The target is a NUDIX domain-containing protein from Sulfobacillus.

Target sequence: MKPPVAKGTIQCPDLSGRLGTYDAKEVRFRPAAYGLLVRNGQLLMARSRFTGLWDFPGGGVEPFELLPEGMAREFQEETGLNVAVGSLLHVADGFIAMFGHPFHSLRFYYRCQLTDTSSDQLVHDPGEVTELRWWPLDEAPVYAMHSSDRDALNHLQATLS

Starting minibinder sequence: MQTLEEAIEQLFELMDEQSYYLSDKIQQEIVDKVEYLKKYASEEEAYREVRDLIDEMYIVAKI

Backbone model:
């Protein structure tokens, strides 16, 4: 059996969606984990300062963290809420160029539940998030979400029906 | 109102927080770009470019 042939180049969109060509050997994995928290039929979402789109609290997972650990840490940093991580709902990936270099984004979506009733006040980081809002599930802002986030929402809704 | 120096400090703090994902090469290229901007660009252009890098750093932290 022959060893796989190394890929020489890869096309990645940058943040504006413009495709560029990059050395495949320079691709670095970027894992991130997000939490879908439902409370009283409502889903907590965060509006990105940079895209204006609604996403789920969470973010990059450090190399020394397990996925649930990073998800809970980022969730708390973005919302002030402590959550217990539940089932994995969806995994998506894609290539994106940032700082002129290619990344392989890996996005893990977990269902989660609130663990600390004494900390139900939302506190967001204004550098990343302009608004935190509880959305009724049937009114989630699907036209203002990335497709991978919509897919995760669809999986969540399938588990609740 | 943020100054150029304050923006540069913010950028480097964010870069340090993301150092596990940004190779030494990427980090050095960002440093070199900032030094170029300080030396050759107008203050307004340098500020705009540094703010764009800060925005990219926040996006990296999220994805």
């Amino acid at each position: 059996m022959k060893p796989p042939v190394a890929k020489g180049t890869i096309q990645c969109p940058d943040l504006s969606g413009r495709l560029g060509t990059y050395d495949a050997k320079e691709v670095r994995f970027r894992p991130a984990a997000y939490g879908l928290l439902v409370r009283n039929g409502q889903l907590l979402m965060a509006r990105s300062r940079f895209t204006g789109l609604w996403d789920f609290p969470g973010g990059g997972v450090e190399p020394f963290e397990l996925l649930p650990e990073g998800m809970a840490r980022e969730f708390q940093e973005e919302t002030g809420l402590n959550v217990a991580v539940g089932s994995l709902l969806h995994v998506a990936d894609g290539f994106i160029a940032m700082f002129g270099h290619p990344f392989h984004s890996l996005r893990f979506y977990y269902r989660c539940q609130l663990t600390d009733t004494s900390s139900d006040q939302l506190v967001h980081d204004p550098g990343e998030v302009t608004e935190l809002r509880w959305w009724p599930l049937d009114e989630a802002p699907v036209y203002a979400m990335h497709s991978s986030d919509r897919d995760a929402l669809n999986h969540l809704q399938a588990t609740l029906s | 109102m943020q100054t150029l120096e304050e923006a540069i400090e913010q950028l480097f703090e964010l870069m340090d927080e993301q150092s596990y994902y940004l190779s030494d090469k990427i980090q050095q290229e960002i440093v070199d770009k900032v030094e170029y901007l300080k030396k050759y660009a107008s203050e307004e252009e340098a500020y705009r470019e540094v703010r764009d890098l800060i925005d990219e750093m926040y996006i990296v932290a999220k994805i």

All structures and binding effects described here are computed predictions, not laboratory measurements.

The first step is D55->M, in the binder's third helix, where the aspartate rests against the target's F50. The predicted interface after this mutation is more stable, and the variant becomes the baseline. Methionine touches the same F50, so the likely difference is in the quality of the contact: a flexible, nonpolar side chain suits an aromatic ring better than a carboxylate that prefers water.

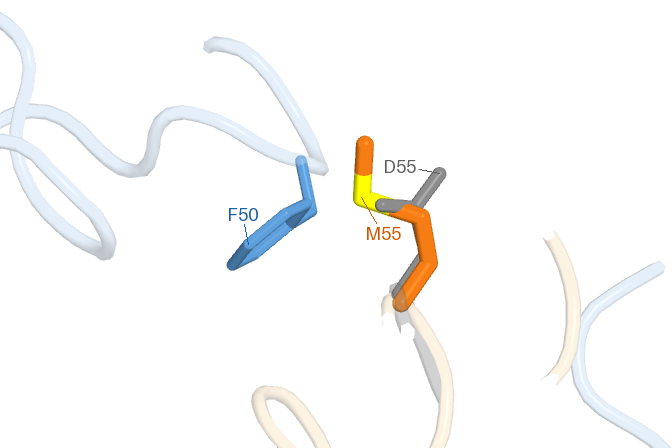
D55->M beside the target's F50, with the old side chain in gray, the new one in orange and target residues in blue. Only one of the repeated predictions is pictured each time, with dashes for its possible hydrogen bonds; the text counts only contacts that most of the models share.

Next come K25->E, V60->L and K62->Q together. In helix 2, K25 forms a salt bridge with the target's E26 and leans on H101. In helix 3, V60 touches the target's F99, while K62 makes salt bridges to the target's D55 and E78. With these mutations installed, the design is expected to be a superior binder, and all three carry forward.

E25 has no steady partner, and Q62 trades the salt bridges for hydrogen bonds to the target's E78 and E128. L60 reaches beyond F99 to pack against R30, M98 and F103. That fuller packing could explain the gain, but this step cannot separate the three effects.

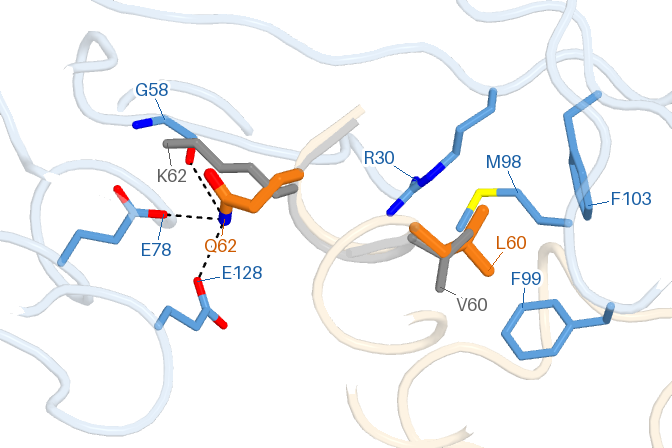
K62->Q and V60->L with the target's R30, G58, E78, M98, F99, F103 and E128.

I26->R changes a helix 2 residue that lies against the target's F99 and H101. Predicted binding gets much worse, and the baseline stays. The variant has no reliable bound arrangement, so there are no new contacts to inspect. A long, charged side chain is probably a poor substitute for a compact hydrophobic one against these rings.

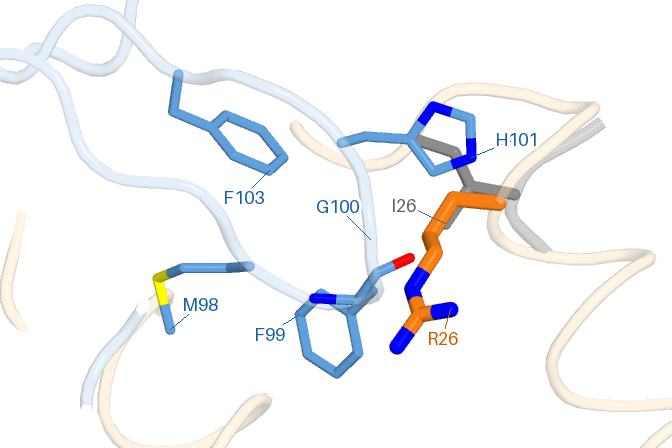
I26->R laid onto the earlier design's pose, near the target's F99, H101 and F103.

The next step combines E17->A, M55->L and I59->S. E17, in helix 1, only grazes the target's E62. M55 covers the target's F50, and I59 sits against L15 and M98. Relative to the baseline, this variant sharply reduces predicted binding and is dropped. Its position on the target is uncertain. Putting a small, polar serine on a hydrophobic patch is a plausible cause, though the other two mutations may share the blame.

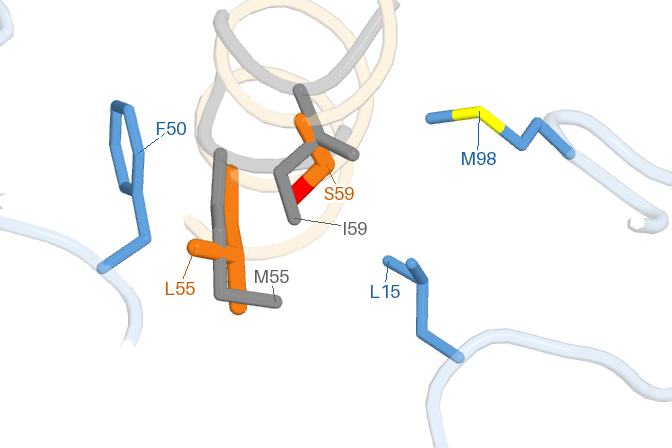
I59->S and M55->L with the target's L15, F50 and M98.

Y21->Q falls in the loop between the binder's first two helices. The tyrosine spreads across the target's R30, P31, V61, E62 and P63, and hydrogen bonds to the backbone of V61. Should the binder carry this mutation, its affinity is predicted to fall, so Y21 stays.

Glutamine keeps the V61 hydrogen bond but packs only against R30. A few contacts appear elsewhere, while others vanish, including the bond from the binder's Q18 to the target's R30. The broad ring seems to matter beyond the hydrogen bond it supplies.

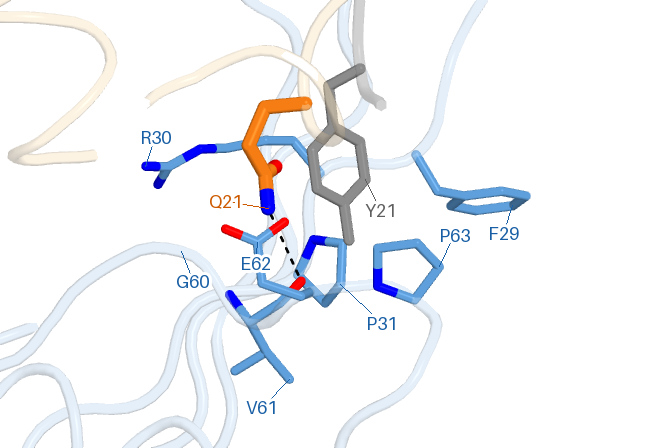
Y21->Q with the target's R30, P31, V61, E62 and P63.

L60->A shortens the side chain that sits among the target's R30, M98, F99 and F103. The modelled interaction loses a great deal of strength against the baseline, which keeps its leucine. Alanine still touches M98 and F99 and preserves the backbone hydrogen bond to R30, but it no longer packs against R30 or F103. The binder's Y21 also slips off the target's P31 and P63. An underfilled site here may loosen the neighboring loop too.

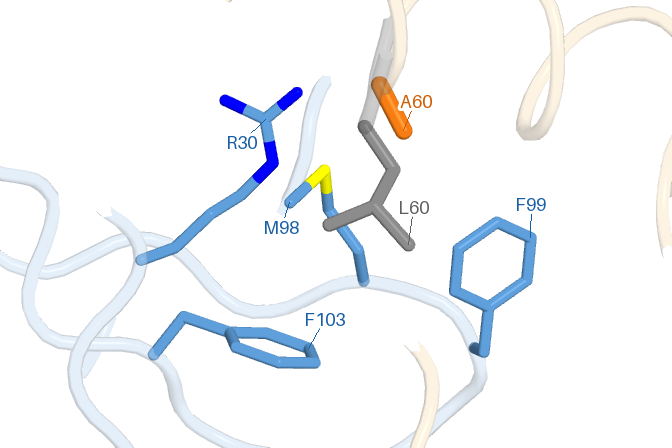
L60->A among the target's R30, M98, F99 and F103.

I63->Q alters the binder's C-terminal residue, which touches the target's M98 and hydrogen bonds to R30 through its backbone. The interface is less stable in the prediction, and isoleucine is retained. Glutamine finds hydrogen bonds to the target's S105 and R107 but gives up both original contacts. Polar groups must shed water to pair up, which may be why the new bonds fail to repay the loss.

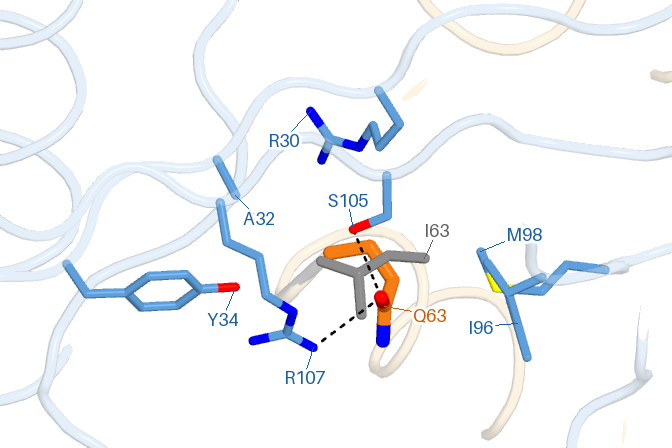
I63->Q with the target's R30, M98, S105 and R107.

Y21->S returns to the loop tyrosine and its footprint on the target's R30, P31 and V61 through P63. The result is expected to be an inferior binder and is set aside. Serine merely brushes R30 and F103, and the binder's Q18 again loses its bond to R30. As with glutamine, a polar group apparently cannot stand in for the ring's flat surface.

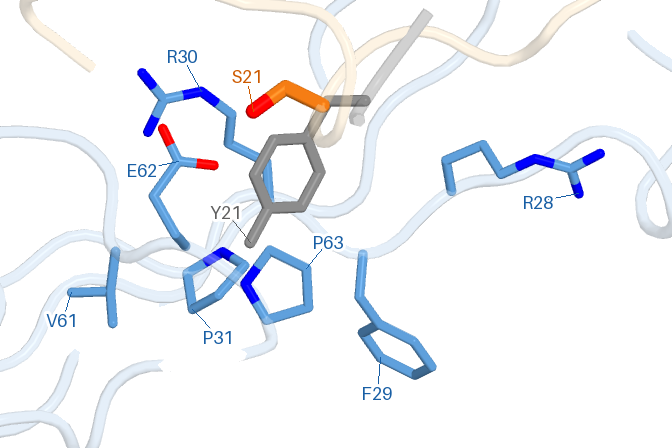
Y21->S with the target's R28, R30, P31, V61, E62 and P63.

Q62->K puts back the starting residue at a position where glutamine hydrogen bonds to the target's E78, E128 and G58 backbone. Computed binding gets better, making this the new baseline.

Lysine restores the salt bridges to the target's D55 and E78, packs against Y34 and G58, and hydrogen bonds to the backbones of F56 and G58. Carboxylates and backbone carbonyls make a natural home for a positive charge. This suggests that the earlier triple mutant gained in spite of K62->Q, through one or both of its other changes.

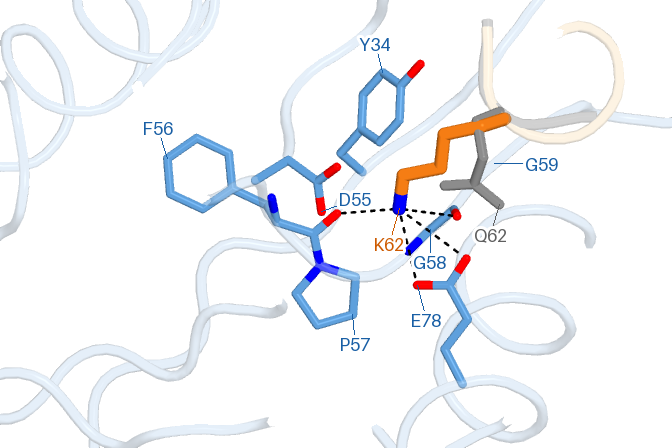
Q62->K with the target's Y34, D55, F56, G58 and E78.

Now L22->G, L60->F and I63->V arrive together. L22, in the binder's loop, touches the target's F99. L60 contacts R30, M98, F99 and F103, and I63 rests on M98. This combination greatly reduces predicted binding, and none of it carries forward.

F60 keeps leucine's partners, and V63 trades M98 for I96 and backbone hydrogen bonds. G22 gains a backbone bond to the target's R28 but leaves F99, while the binder's Y20 loses the target's P63 and F64. Glycine may make the loop too flexible, although no single mutation can be blamed from this result.

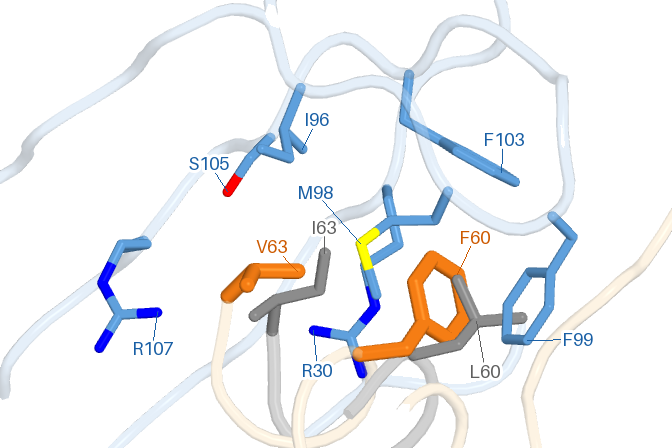
I63->V and L60->F with the target's R30, I96, M98, F99, F103, S105 and R107.

Another step groups S23->K, M55->Q and L60->R. The loop residue S23 has only a glancing contact with the target's R28, M55 lies on F50, and L60 occupies the site by M98, F99 and F103. Affinity is predicted to fall steeply, leaving the baseline unchanged.

No dependable complex emerges. Two hydrophobic contact residues have become polar or charged, and the new positive charges would lie near the target's R28 and R30. Any of these changes could contribute.

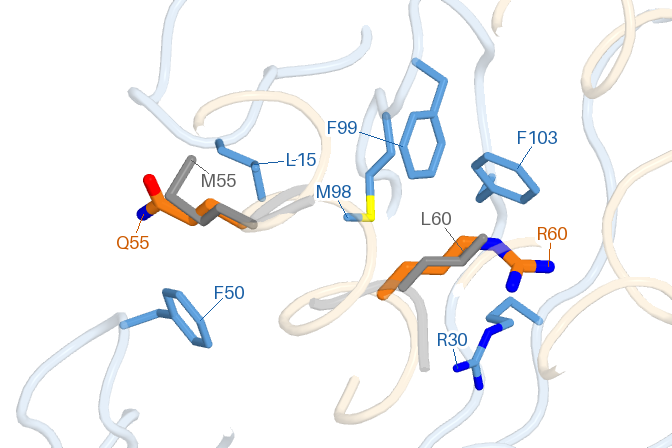
L60->R and M55->Q with the target's L15, R30, F50, M98, F99 and F103.

E56->N changes a helix 3 glutamate that lies along the target's L15, M98 and F99 and hydrogen bonds to the F99 backbone. The modelled interaction loses strength, so E56 stays. Asparagine still touches M98 and F99 but misses L15 and the hydrogen bond, and the binder's I26 loses contact with F99. The shorter side chain probably lacks the reach, though the loss of charge could matter too.

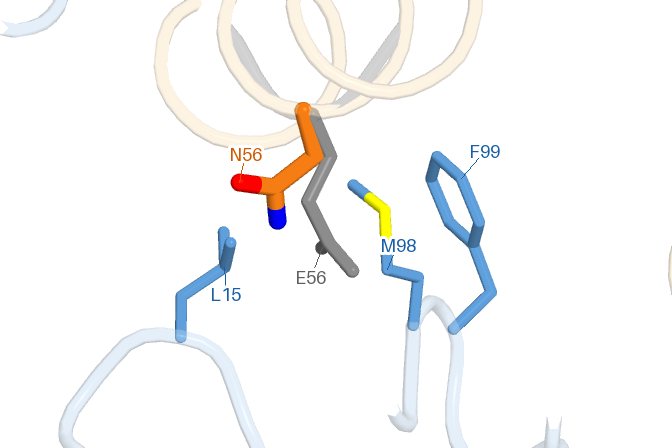
E56->N with the target's L15, M98 and F99.

I59->W places a large aromatic residue where isoleucine meets the target's L15, F50 and M98. The predicted interface is less stable, and the mutation is not kept. Tryptophan holds on to L15 and reaches T51 but loses F50 and M98, while the binder's K62 stops packing against the target's G58. The rigid double ring may be too bulky to settle here without disturbing its neighbors.

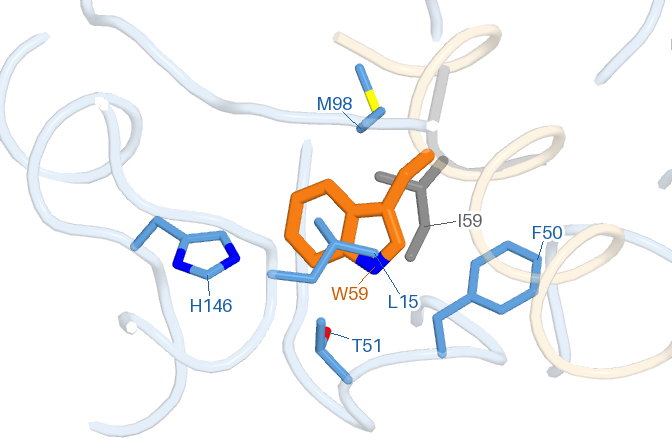
I59->W with the target's L15, F50, T51 and M98.

L60->F now appears alone, replacing the leucine that contacts the target's R30, M98, F99 and F103. With it installed, the design is expected to be a superior binder and becomes the baseline.

Phenylalanine has the same partners, and its larger, flat surface likely fits this aromatic site more fully. The binder's E25 and I26 pick up the target's H101 and F103, respectively, though the binder's L53 loses F99. The earlier setback involving L60->F therefore probably came from L22->G, I63->V or the combination.

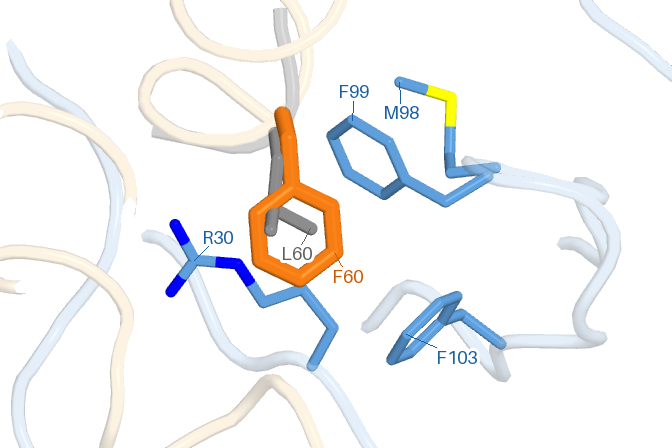
L60->F among the target's R30, M98, F99 and F103.

I59->W is tried with F60 next door, again replacing an isoleucine that touches the target's L15, F50 and M98. Predicted binding gets worse, and I59 remains. This time tryptophan keeps all of those partners and adds T51, but the binder's E25 and I26 lose their new contacts with H101 and F103. In both backgrounds, the extra bulk seems to cost packing elsewhere.

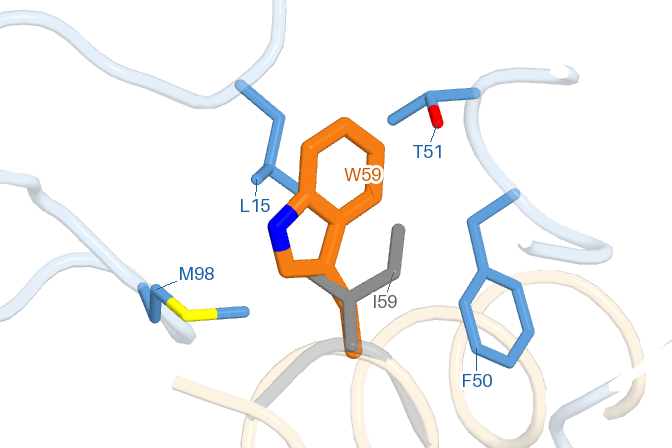
I59->W in the F60 background, with the target's L15, F50, T51 and M98.

A61->L enlarges a helix 3 residue whose backbone hydrogen bonds to the target's R30 and G60. Relative to the baseline, this reduces computed binding, so alanine stays. Leucine keeps the same bonds and adds no packing, and the contacts do not explain the decline.

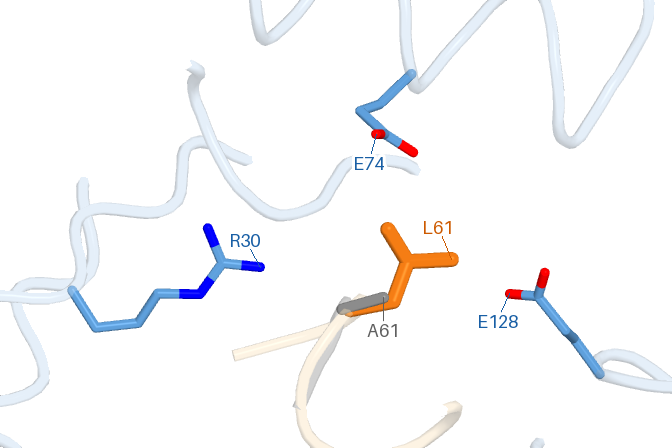
A61->L with the target's R30, E74 and E128.

The best design carries K25->E, D55->M and V60->F, with the original lysine back at position 62. It is predicted to bind far better than the starting design, and its interface is modelled with confidence.

Final sequence: MQTLEEAIEQLFELMDEQSYYLSDEIQQEIVDKVEYLKKYASEEEAYREVRDLIMEMYIFAKI

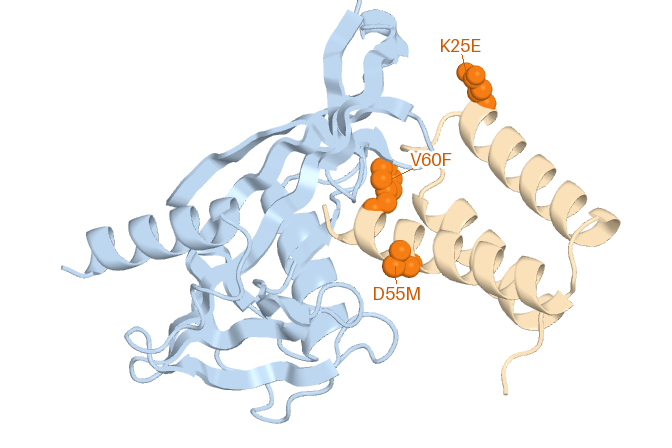
The final complex, with the target in pale blue, the binder in pale orange and side chains that differ from the start as orange spheres.

For this target, the predictions favor a well-fitted hydrophobic face on the binder's third helix. Position 60 wants a large nonpolar side chain against the target's M98, F99 and F103, with phenylalanine ahead of leucine and alanine far behind. Position 59 prefers isoleucine to tryptophan, and position 55 prefers methionine to aspartate against the target's F50. Outside that helix, the predictions favor isoleucine at 26 and 63, and tyrosine at 21 to cover the target's R30, P31, V61 and P63.

Charged residues are favored where they have suitable partners: lysine at 62 for the target's D55 and E78, and glutamate at 56 to reach the backbone of the target's F99. E25 comes along without ever being tested alone. The predictions argue against polar or charged replacements at the hydrophobic contacts, against shrinking positions 21, 56 or 60, and against added bulk at 59 or 61.